# Fitting a minibinder to a Gemmatimonadota lipoprotein

The binder covers two regions of its target, a lipoprotein from a Gemmatimonadota bacterium. One is a largely hydrophobic helix near the N-terminus, and the other is a surface of strands, loops and short helices. The 86-residue minibinder meets them with helices 1 and 2 and the loop between.

Target sequence: MQSYFRCLAMISVLALGACASGSGGSSAPRSNPNQIVAAELTGQYSTMSVYEAIGRLRPTWFRTRATEAEAVARVDNQNYGLSYLRSLPAEDVATLNFVNRRDATFRFGGRWDGPVIQVTTLRR

Starting binder: SYETKLFLLQLLTLQRAAAALARAAREAAEGDEPTEEERRRLRRAKRRYTLAIKGNIETQAMEEMGYPPEERMKVHISFTIKILSQ

Modelled complex:
Amino acid sequence: MQSYFRCLAMISVLALGACASGSGGSSAPRSNPNQIVAAELTGQYSTMSVYEAIGRLRPTWFRTRATEAEAVARVDNQNYGLSYLRSLPAEDVATLNFVNRRDATFRFGGRWDGPVIQVTTLRR
Amino acid sequence: SYETKLFLLQLLTLQRAAAALARAAREAAEGDEPTEEERRRLRRAKRRYTLAIKGNIETQAMEEMGYPPEERMKVHISFTIKILSQ
């Protein structure tokens, strides 16, 4: 019987901890639809690839617009095909950012035919 | 009670580790690219959080095997020392 109470309490602490840190002065918003931070990648996601984690947390990042190419995975300023994210552990991620095509030109220069999923790893 | 004291210490340890991880993750996400110091803080916060979870899982397994709270407290303290040493 105490096991259920402890499981519920541990789940509550995880929710409260994330909420309290996110709103540590009521200035932090909840989640950014164009960003995944490392705290969101804990628990069940820590054993997943980046590809799987994005599919669970932000599936719309993988949708391809009719007028655009498939997203490019930009990992620590190197460009890869989207499939590269299947080999990249979510555990190694500091941040994930979805950058639409227009903003990608502004941020990274050059020409982009579609959006960019920017991955900043903890190795850098 | 001793059981209540153990439960509260475990809850506090996990809460502190979870809050520190959330803080470090937000700091790493605020700029265009995290600094090396922000990366180190985030890695440390992740290690400490993992240890807090492992400690709670291990003491829960001990409770299911019938260990008294005094023995489970020793294990909790061992994990607390590991967390502080990260």

All structures and binding outcomes here come from computational prediction, and none is measured. Each mutant is compared with the parent, meaning the best design so far, and every replacement is in the binder.

## The target's strands and neighbouring loops

Problem: If we introduce p.Ala28Asp in helix 1, should we expect the binder to improve?

Solution: No, expect a decline. The parent's Ala28 only grazes target Thr95, and the mutant cannot be placed reliably on the target. A charged group may be hard to accommodate so close to that strand.

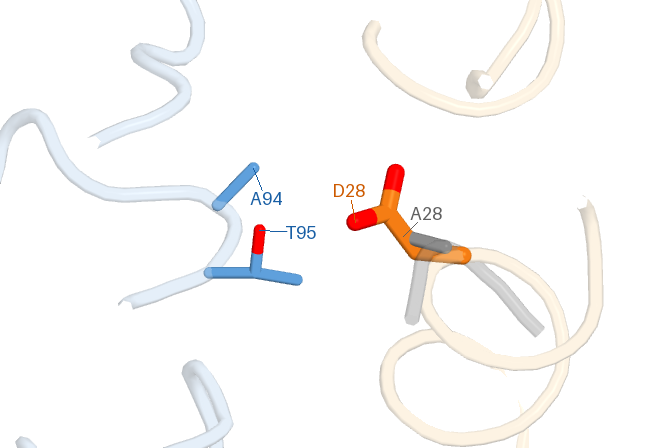
The p.Ala28Asp mutant is laid onto the parent's pose, with the old side chain gray, the new one orange, and target Ala94 and Thr95 blue. Throughout, dashed lines are the polar contacts of just the one model drawn; the text counts only contacts that most of the models share.

Problem: Could p.Arg39Ile in helix 2 boost affinity for the target?

Solution: Yes, a large boost is predicted, and this mutant becomes the parent. Isoleucine gives up arginine's hydrogen bond to the backbone of target Thr121 but still rests against target Leu122 and Arg124. Binder Ala29 also gains a backbone hydrogen bond to target Gln35. A compact hydrophobic side chain plausibly suits the leucine while removing a positive charge beside the target's arginine.

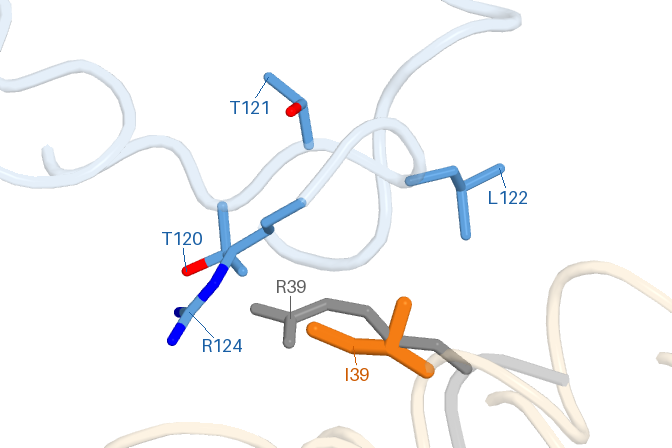
The p.Arg39Ile replacement appears with target Thr120, Thr121, Leu122 and Arg124.

Problem: What does p.Tyr49Thr in helix 2 do to affinity?

Solution: It lowers predicted affinity sharply. Binder Tyr49 lies against target Thr42, whereas threonine, probably too short, finds no lasting partner. New contacts from binder Glu3 to target Arg6 and binder Asn56 to target Met10 do not compensate.

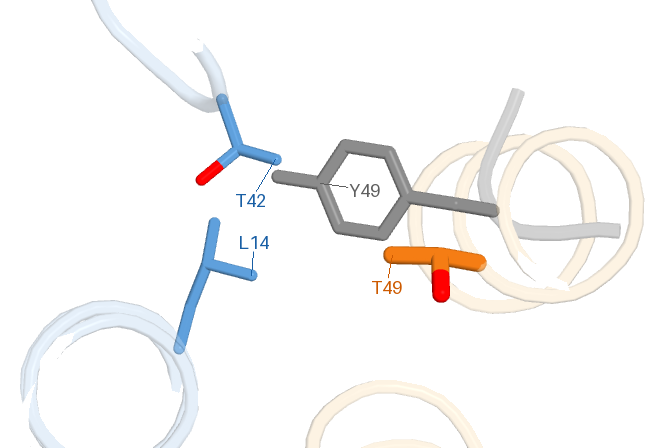
The p.Tyr49Thr replacement appears with target Leu14 and Thr42.

## Along the binder's helices

Problem: Should p.Gln15Leu in helix 1 be considered a gain-of-binding mutant?

Solution: No, it is predicted to lose a great deal of binding. Neither side chain holds a steady contact with the target, yet the binder shifts position. The local contacts do not explain the loss.

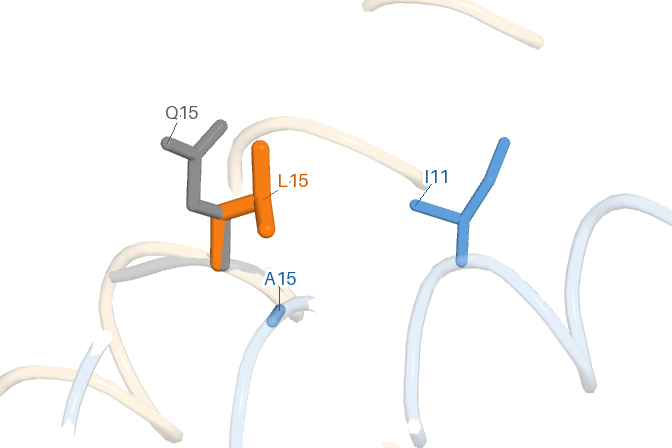
For p.Gln15Leu, the parent is laid onto the mutant's pose, with target Ile11 and Ala15.

Problem: Is the mutant combining p.Ala18Leu in helix 1 and p.Leu42Asp in helix 2 going to bind worse or better?

Solution: Far worse, by prediction, and no dependable bound arrangement emerges. In the parent, Ala18 has no stable contact, while Leu42 nestles against target Ala38, Ala94 and Leu122. Putting a charge in that hydrophobic patch is a likely cost, but the two replacements cannot be judged separately.

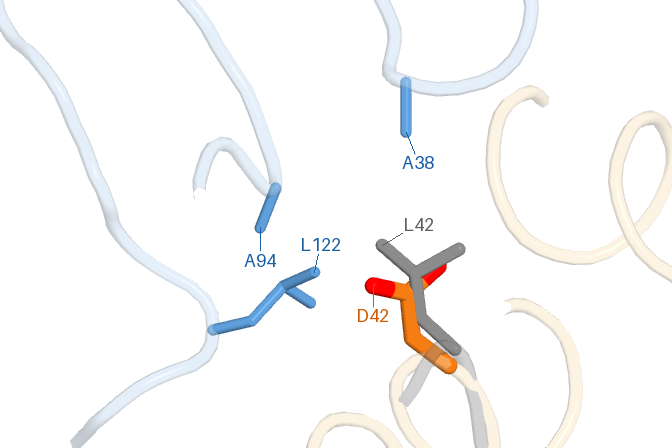
The p.Leu42Asp replacement is laid onto the parent's pose beside target Ala38, Ala94 and Leu122.

Problem: Does the binder bind better with p.Leu8Gly in helix 1?

Solution: No, modelled binding is much worse. Binder Leu8 makes no persistent target contact, yet the mutant's placement becomes uncertain. Glycine is flexible and forms helices poorly, so it may undermine helix 1 itself.

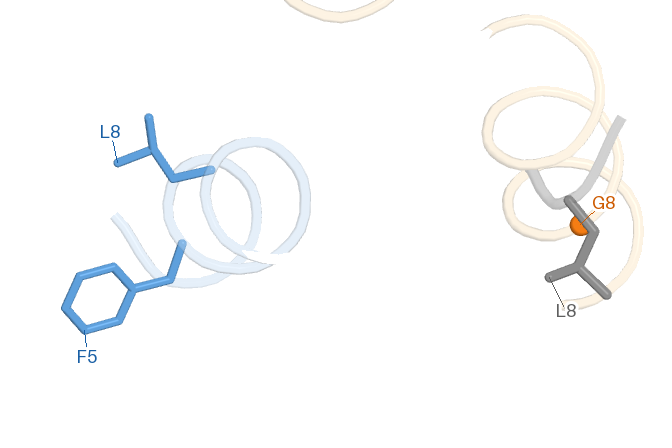
The p.Leu8Gly replacement appears with the target's Phe5 and Leu8.

Problem: If we introduce p.Arg43Glu in helix 2, should we expect an improvement?

Solution: No, expect a steep decline. Binder Arg43 hydrogen-bonds to the backbone of target Leu122, and the mutant has no convincing pose. Arginine can donate a hydrogen bond to a backbone carbonyl and glutamate cannot, which may account for the difference.

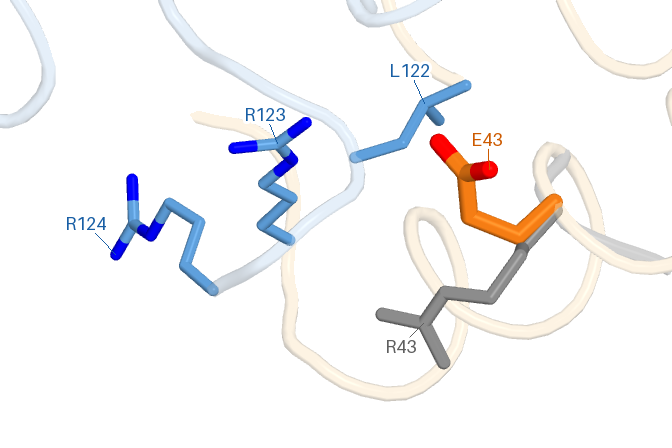
The p.Arg43Glu mutant is laid onto the parent's pose beside target Leu122, Arg123 and Arg124.

Problem: Could p.Thr4Tyr, early in helix 1, boost affinity?

Solution: No, predicted binding stays about level, and the parent is retained. Neither threonine nor the larger tyrosine engages the target consistently. A salt bridge appears between binder Glu3 and target Arg6, without evident benefit.

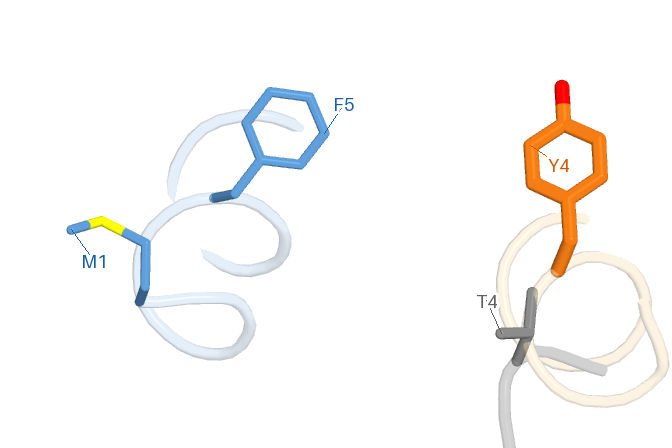
The p.Thr4Tyr replacement appears with target Met1 and Phe5.

## The binder's connecting loop and its flanking helices

Problem: What does p.Pro34Lys in the loop do to affinity?

Solution: It greatly lowers computed affinity. Binder Pro34 sits against target Thr120, while the lysine mutant cannot be positioned with confidence. Proline's ring probably supplies both a packing surface and a restraint on the loop's shape.

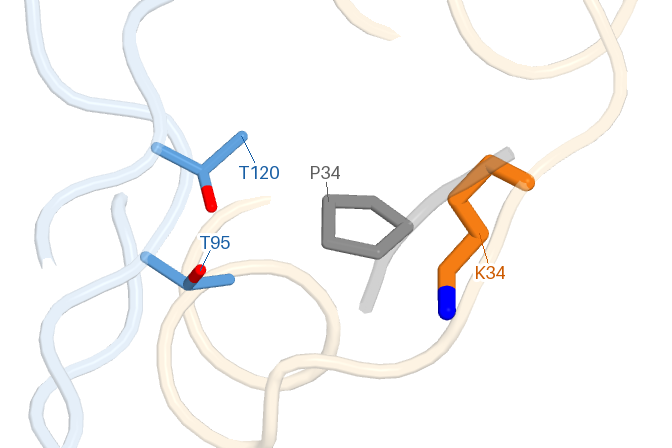
The p.Pro34Lys mutant is laid onto the parent's pose beside target Thr95 and Thr120.

Problem: Should p.Leu11Ala in helix 1 count as a gain-of-binding mutant?

Solution: No, it loses predicted binding. The leucine brushes target Ala9, the alanine brushes target Leu14, and binder Gln60 picks up a contact with target Ser3. Such light contacts explain little, though less hydrophobic bulk beside the target's N-terminal helix may matter.

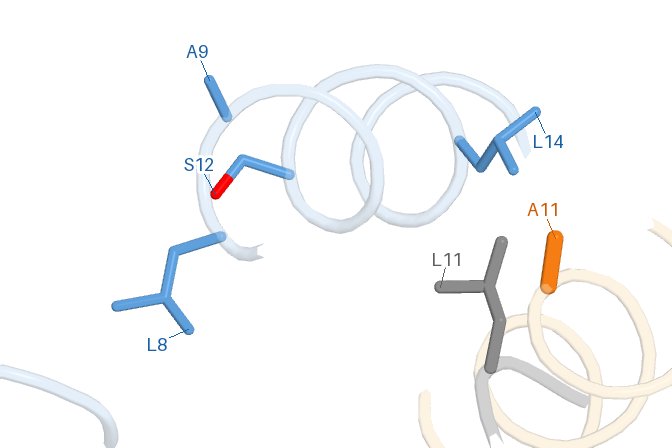
The p.Leu11Ala replacement appears with target Leu8, Ala9, Ser12 and Leu14.

Problem: Is the p.Ala25Val mutant, altered in helix 1, going to bind worse or better?

Solution: It is expected to bind far worse. Binder Ala25 fits against target Val37, Ala38 and Ala39, and with valine no trustworthy pose is found. The fit may be too close to admit two extra methyl groups.

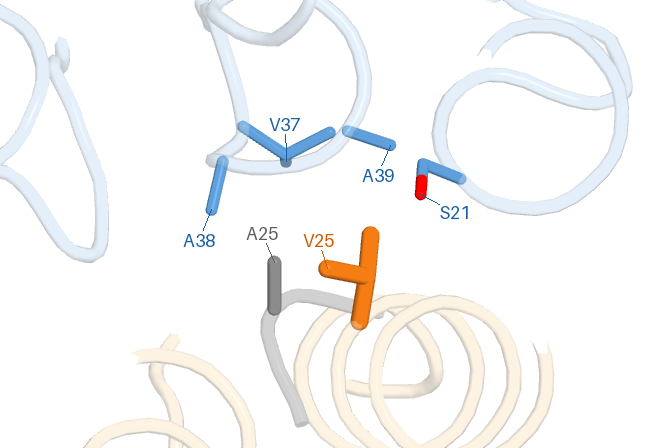
The p.Ala25Val replacement appears with target Ser21, Val37, Ala38 and Ala39.

Problem: Does the binder bind better with p.Ala29Met, late in helix 1?

Solution: No, predicted binding is much worse. Binder Ala29 touches target Val37 and makes a backbone hydrogen bond to target Gln35, whereas the mutant's docking is unresolved. A long side chain could prevent the close approach that this bond requires.

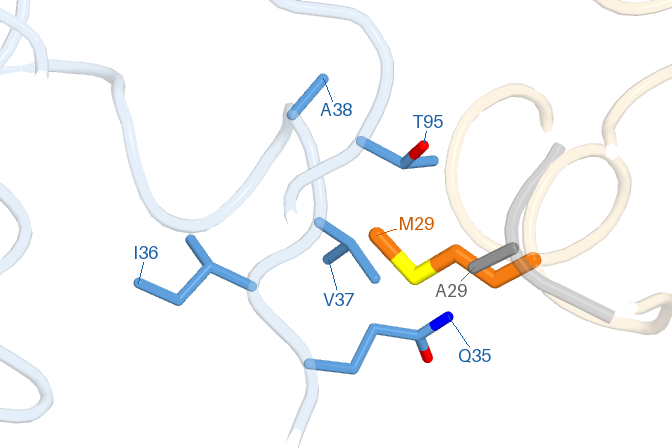
The p.Ala29Met mutant is laid onto the parent's pose beside target Gln35, Ile36, Val37, Ala38 and Thr95.

Problem: If we introduce p.Arg26Asp in helix 1 together with p.Glu36Asp in helix 2, should we expect an improvement?

Solution: Yes, improvement is expected, and both replacements pass into the new parent. Binder Arg26 has no steady partner, while Asp26 lightly touches target Val37. Binder Asp36 preserves the glutamate's salt bridge to target Arg124. In the binder's loop, Glu33 gains a hydrogen bond to target Asn77, and Pro34 a backbone hydrogen bond to target Arg124. The loop may be better seated, but neither replacement can take the credit alone.

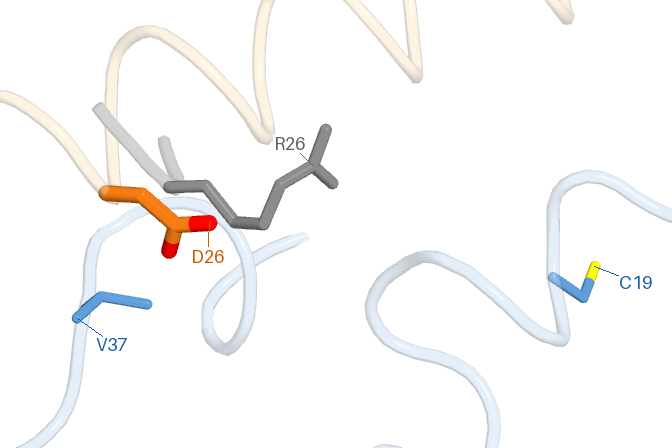
The p.Arg26Asp replacement appears with target Cys19 and Val37.

## The target's Ala38 patch and N-terminal helix

Problem: Could p.Leu21Phe in helix 1 boost affinity?

Solution: Yes, it boosts predicted binding, and this mutant becomes the parent. Leucine only skims target Thr42, whereas phenylalanine spreads across target Ala38, Ala39 and Thr42. The broad ring seems to cover these small side chains well enough to outweigh the lost packing of binder Lys46 against target Leu122.

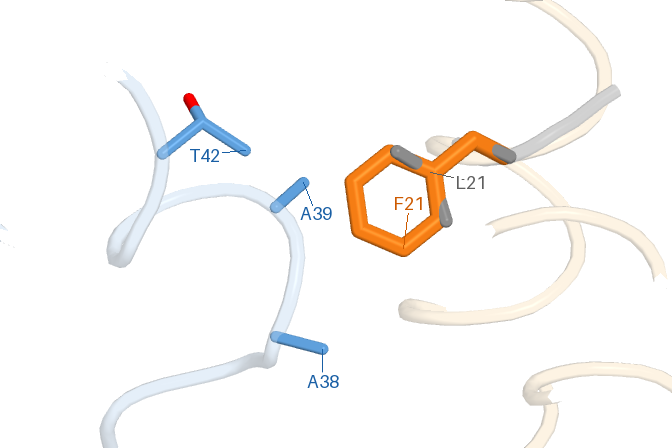
The p.Leu21Phe replacement appears with target Ala38, Ala39 and Thr42.

Problem: What does p.Leu42Met in helix 2 do to affinity?

Solution: It lowers modelled affinity severely. Methionine keeps leucine's contacts with target Ala94 and Leu122 but loses target Ala38. Binder Phe21 also parts from target Ala39, and binder Ala25 from target Val37. This suggests that a different shape here disturbs the seating of helix 1.

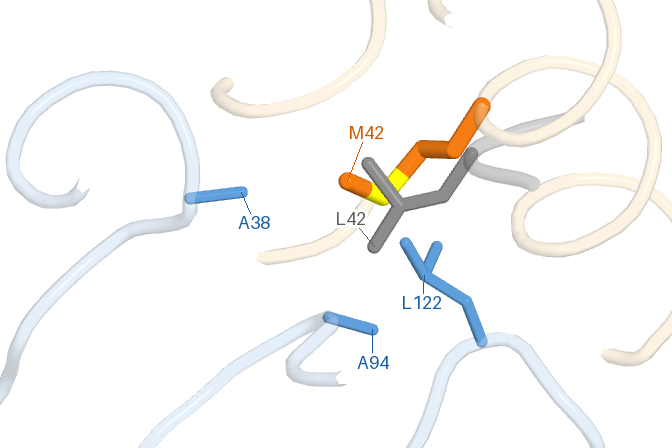
The p.Leu42Met replacement appears with target Ala38, Ala94 and Leu122.

Problem: Should p.Gln15Tyr in helix 1 be considered a gain-of-binding mutant?

Solution: No, the predicted effect is neutral, so glutamine stays. Tyrosine trades a glancing contact with target Leu16 for packing against target Val13. An added contact need not improve a design, and it remains unclear why this position tolerates tyrosine when leucine fares so poorly in an earlier parent.

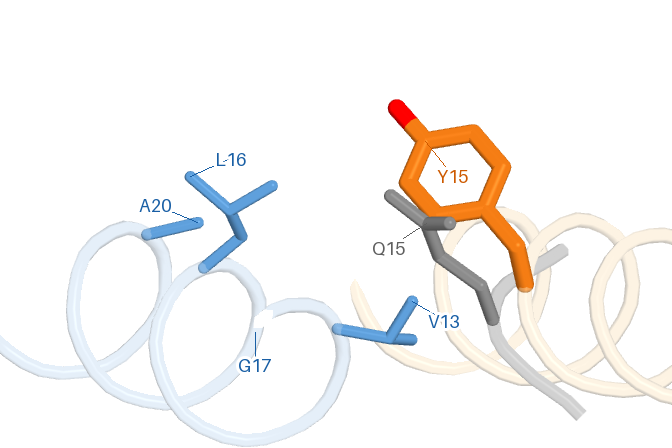
The p.Gln15Tyr replacement appears with target Val13, Leu16, Gly17 and Ala20.

Problem: Is the p.Leu42Ile mutant, altered in helix 2, going to bind worse or better?

Solution: Far worse, according to the prediction. Isoleucine retains target Leu122 but loses target Ala38 and Ala94, and binder Ala29 no longer rests on target Val37. Taken with the methionine result, this implies that the patch favors leucine's particular reach and branching.

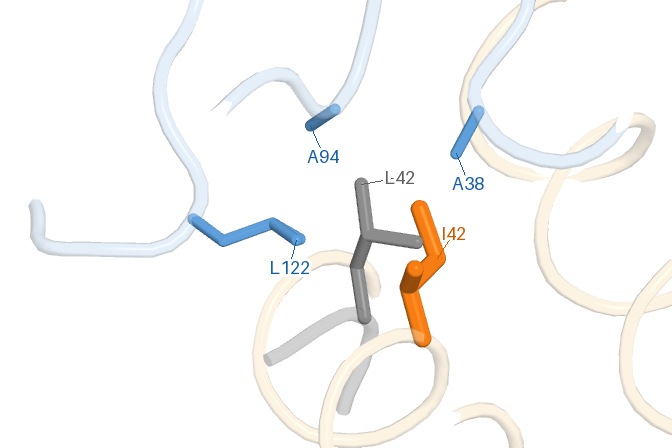
The p.Leu42Ile replacement appears with target Ala38, Ala94 and Leu122.

Problem: Does the binder bind better with p.Phe7Thr in helix 1?

Solution: No, computed binding is far worse. Phenylalanine leans on target Ala9, while threonine scarcely reaches target Arg6. The binder shifts, separating its Leu11 from target Val13 and its Ala25 from target Ala38 and Ala39. The ring may therefore help align the whole helix.

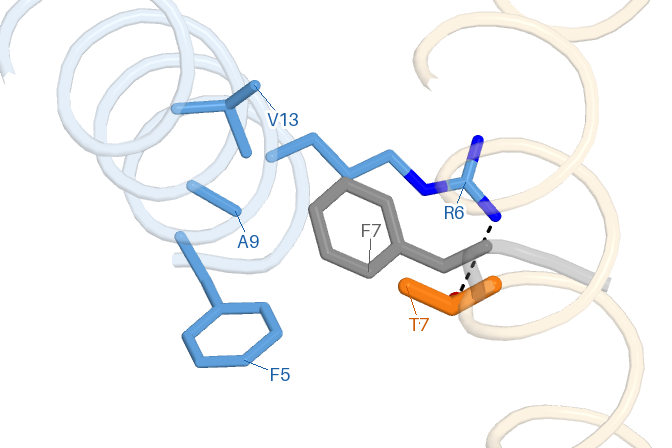
The p.Phe7Thr replacement appears with target Phe5, Arg6, Ala9 and Val13.

## The whole interface

The best design carries p.Leu21Phe, p.Arg26Asp, p.Glu36Asp and p.Arg39Ile. It is predicted to bind far better than the starting binder, with a confidently modelled interface.

Final binder: SYETKLFLLQLLTLQRAAAAFARAADEAAEGDEPTDEEIRRLRRAKRRYTLAIKGNIETQAMEEMGYPPEERMKVHISFTIKILSQ

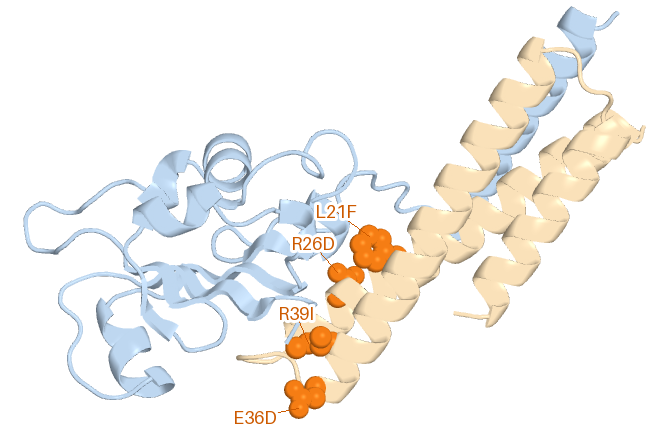
The final complex shows the target in pale blue and the binder in pale orange, with side chains that differ from the start as orange spheres.

The predictions favor a closely fitted hydrophobic centre. Binder Leu42 meets target Ala38, Ala94 and Leu122, and binder Ile39 meets target Thr120, Leu122 and Arg124. Aromatic rings at binder positions 21 and 49 cover the area around target Thr42, while the binder's small Ala25 and Ala29 lie against target Val37. On the target's N-terminal helix, Ala9 and Val13 suit the binder's bulky Phe7 and Leu11.

Around this centre, the predictions favor binder Pro34 in the loop, acidic side chains at binder positions 33 and 36 facing target Arg124, and binder Arg43 reaching the backbone of target Leu122. The aspartates at binder positions 26 and 36 are supported only as a pair. Binder Lys46 bonds to the backbone of target Glu91 and binder Glu63 pairs with target Arg6, though neither position is varied.

The predictions disfavor enlarging the binder's Ala25 or Ala29, putting an acid at position 28 or 43, shrinking Phe7, Leu11 or Tyr49, and exchanging Leu42 even for a similar side chain. They also disfavor glycine at binder position 8 and leucine at 15, so a position with little target contact is not necessarily free to change.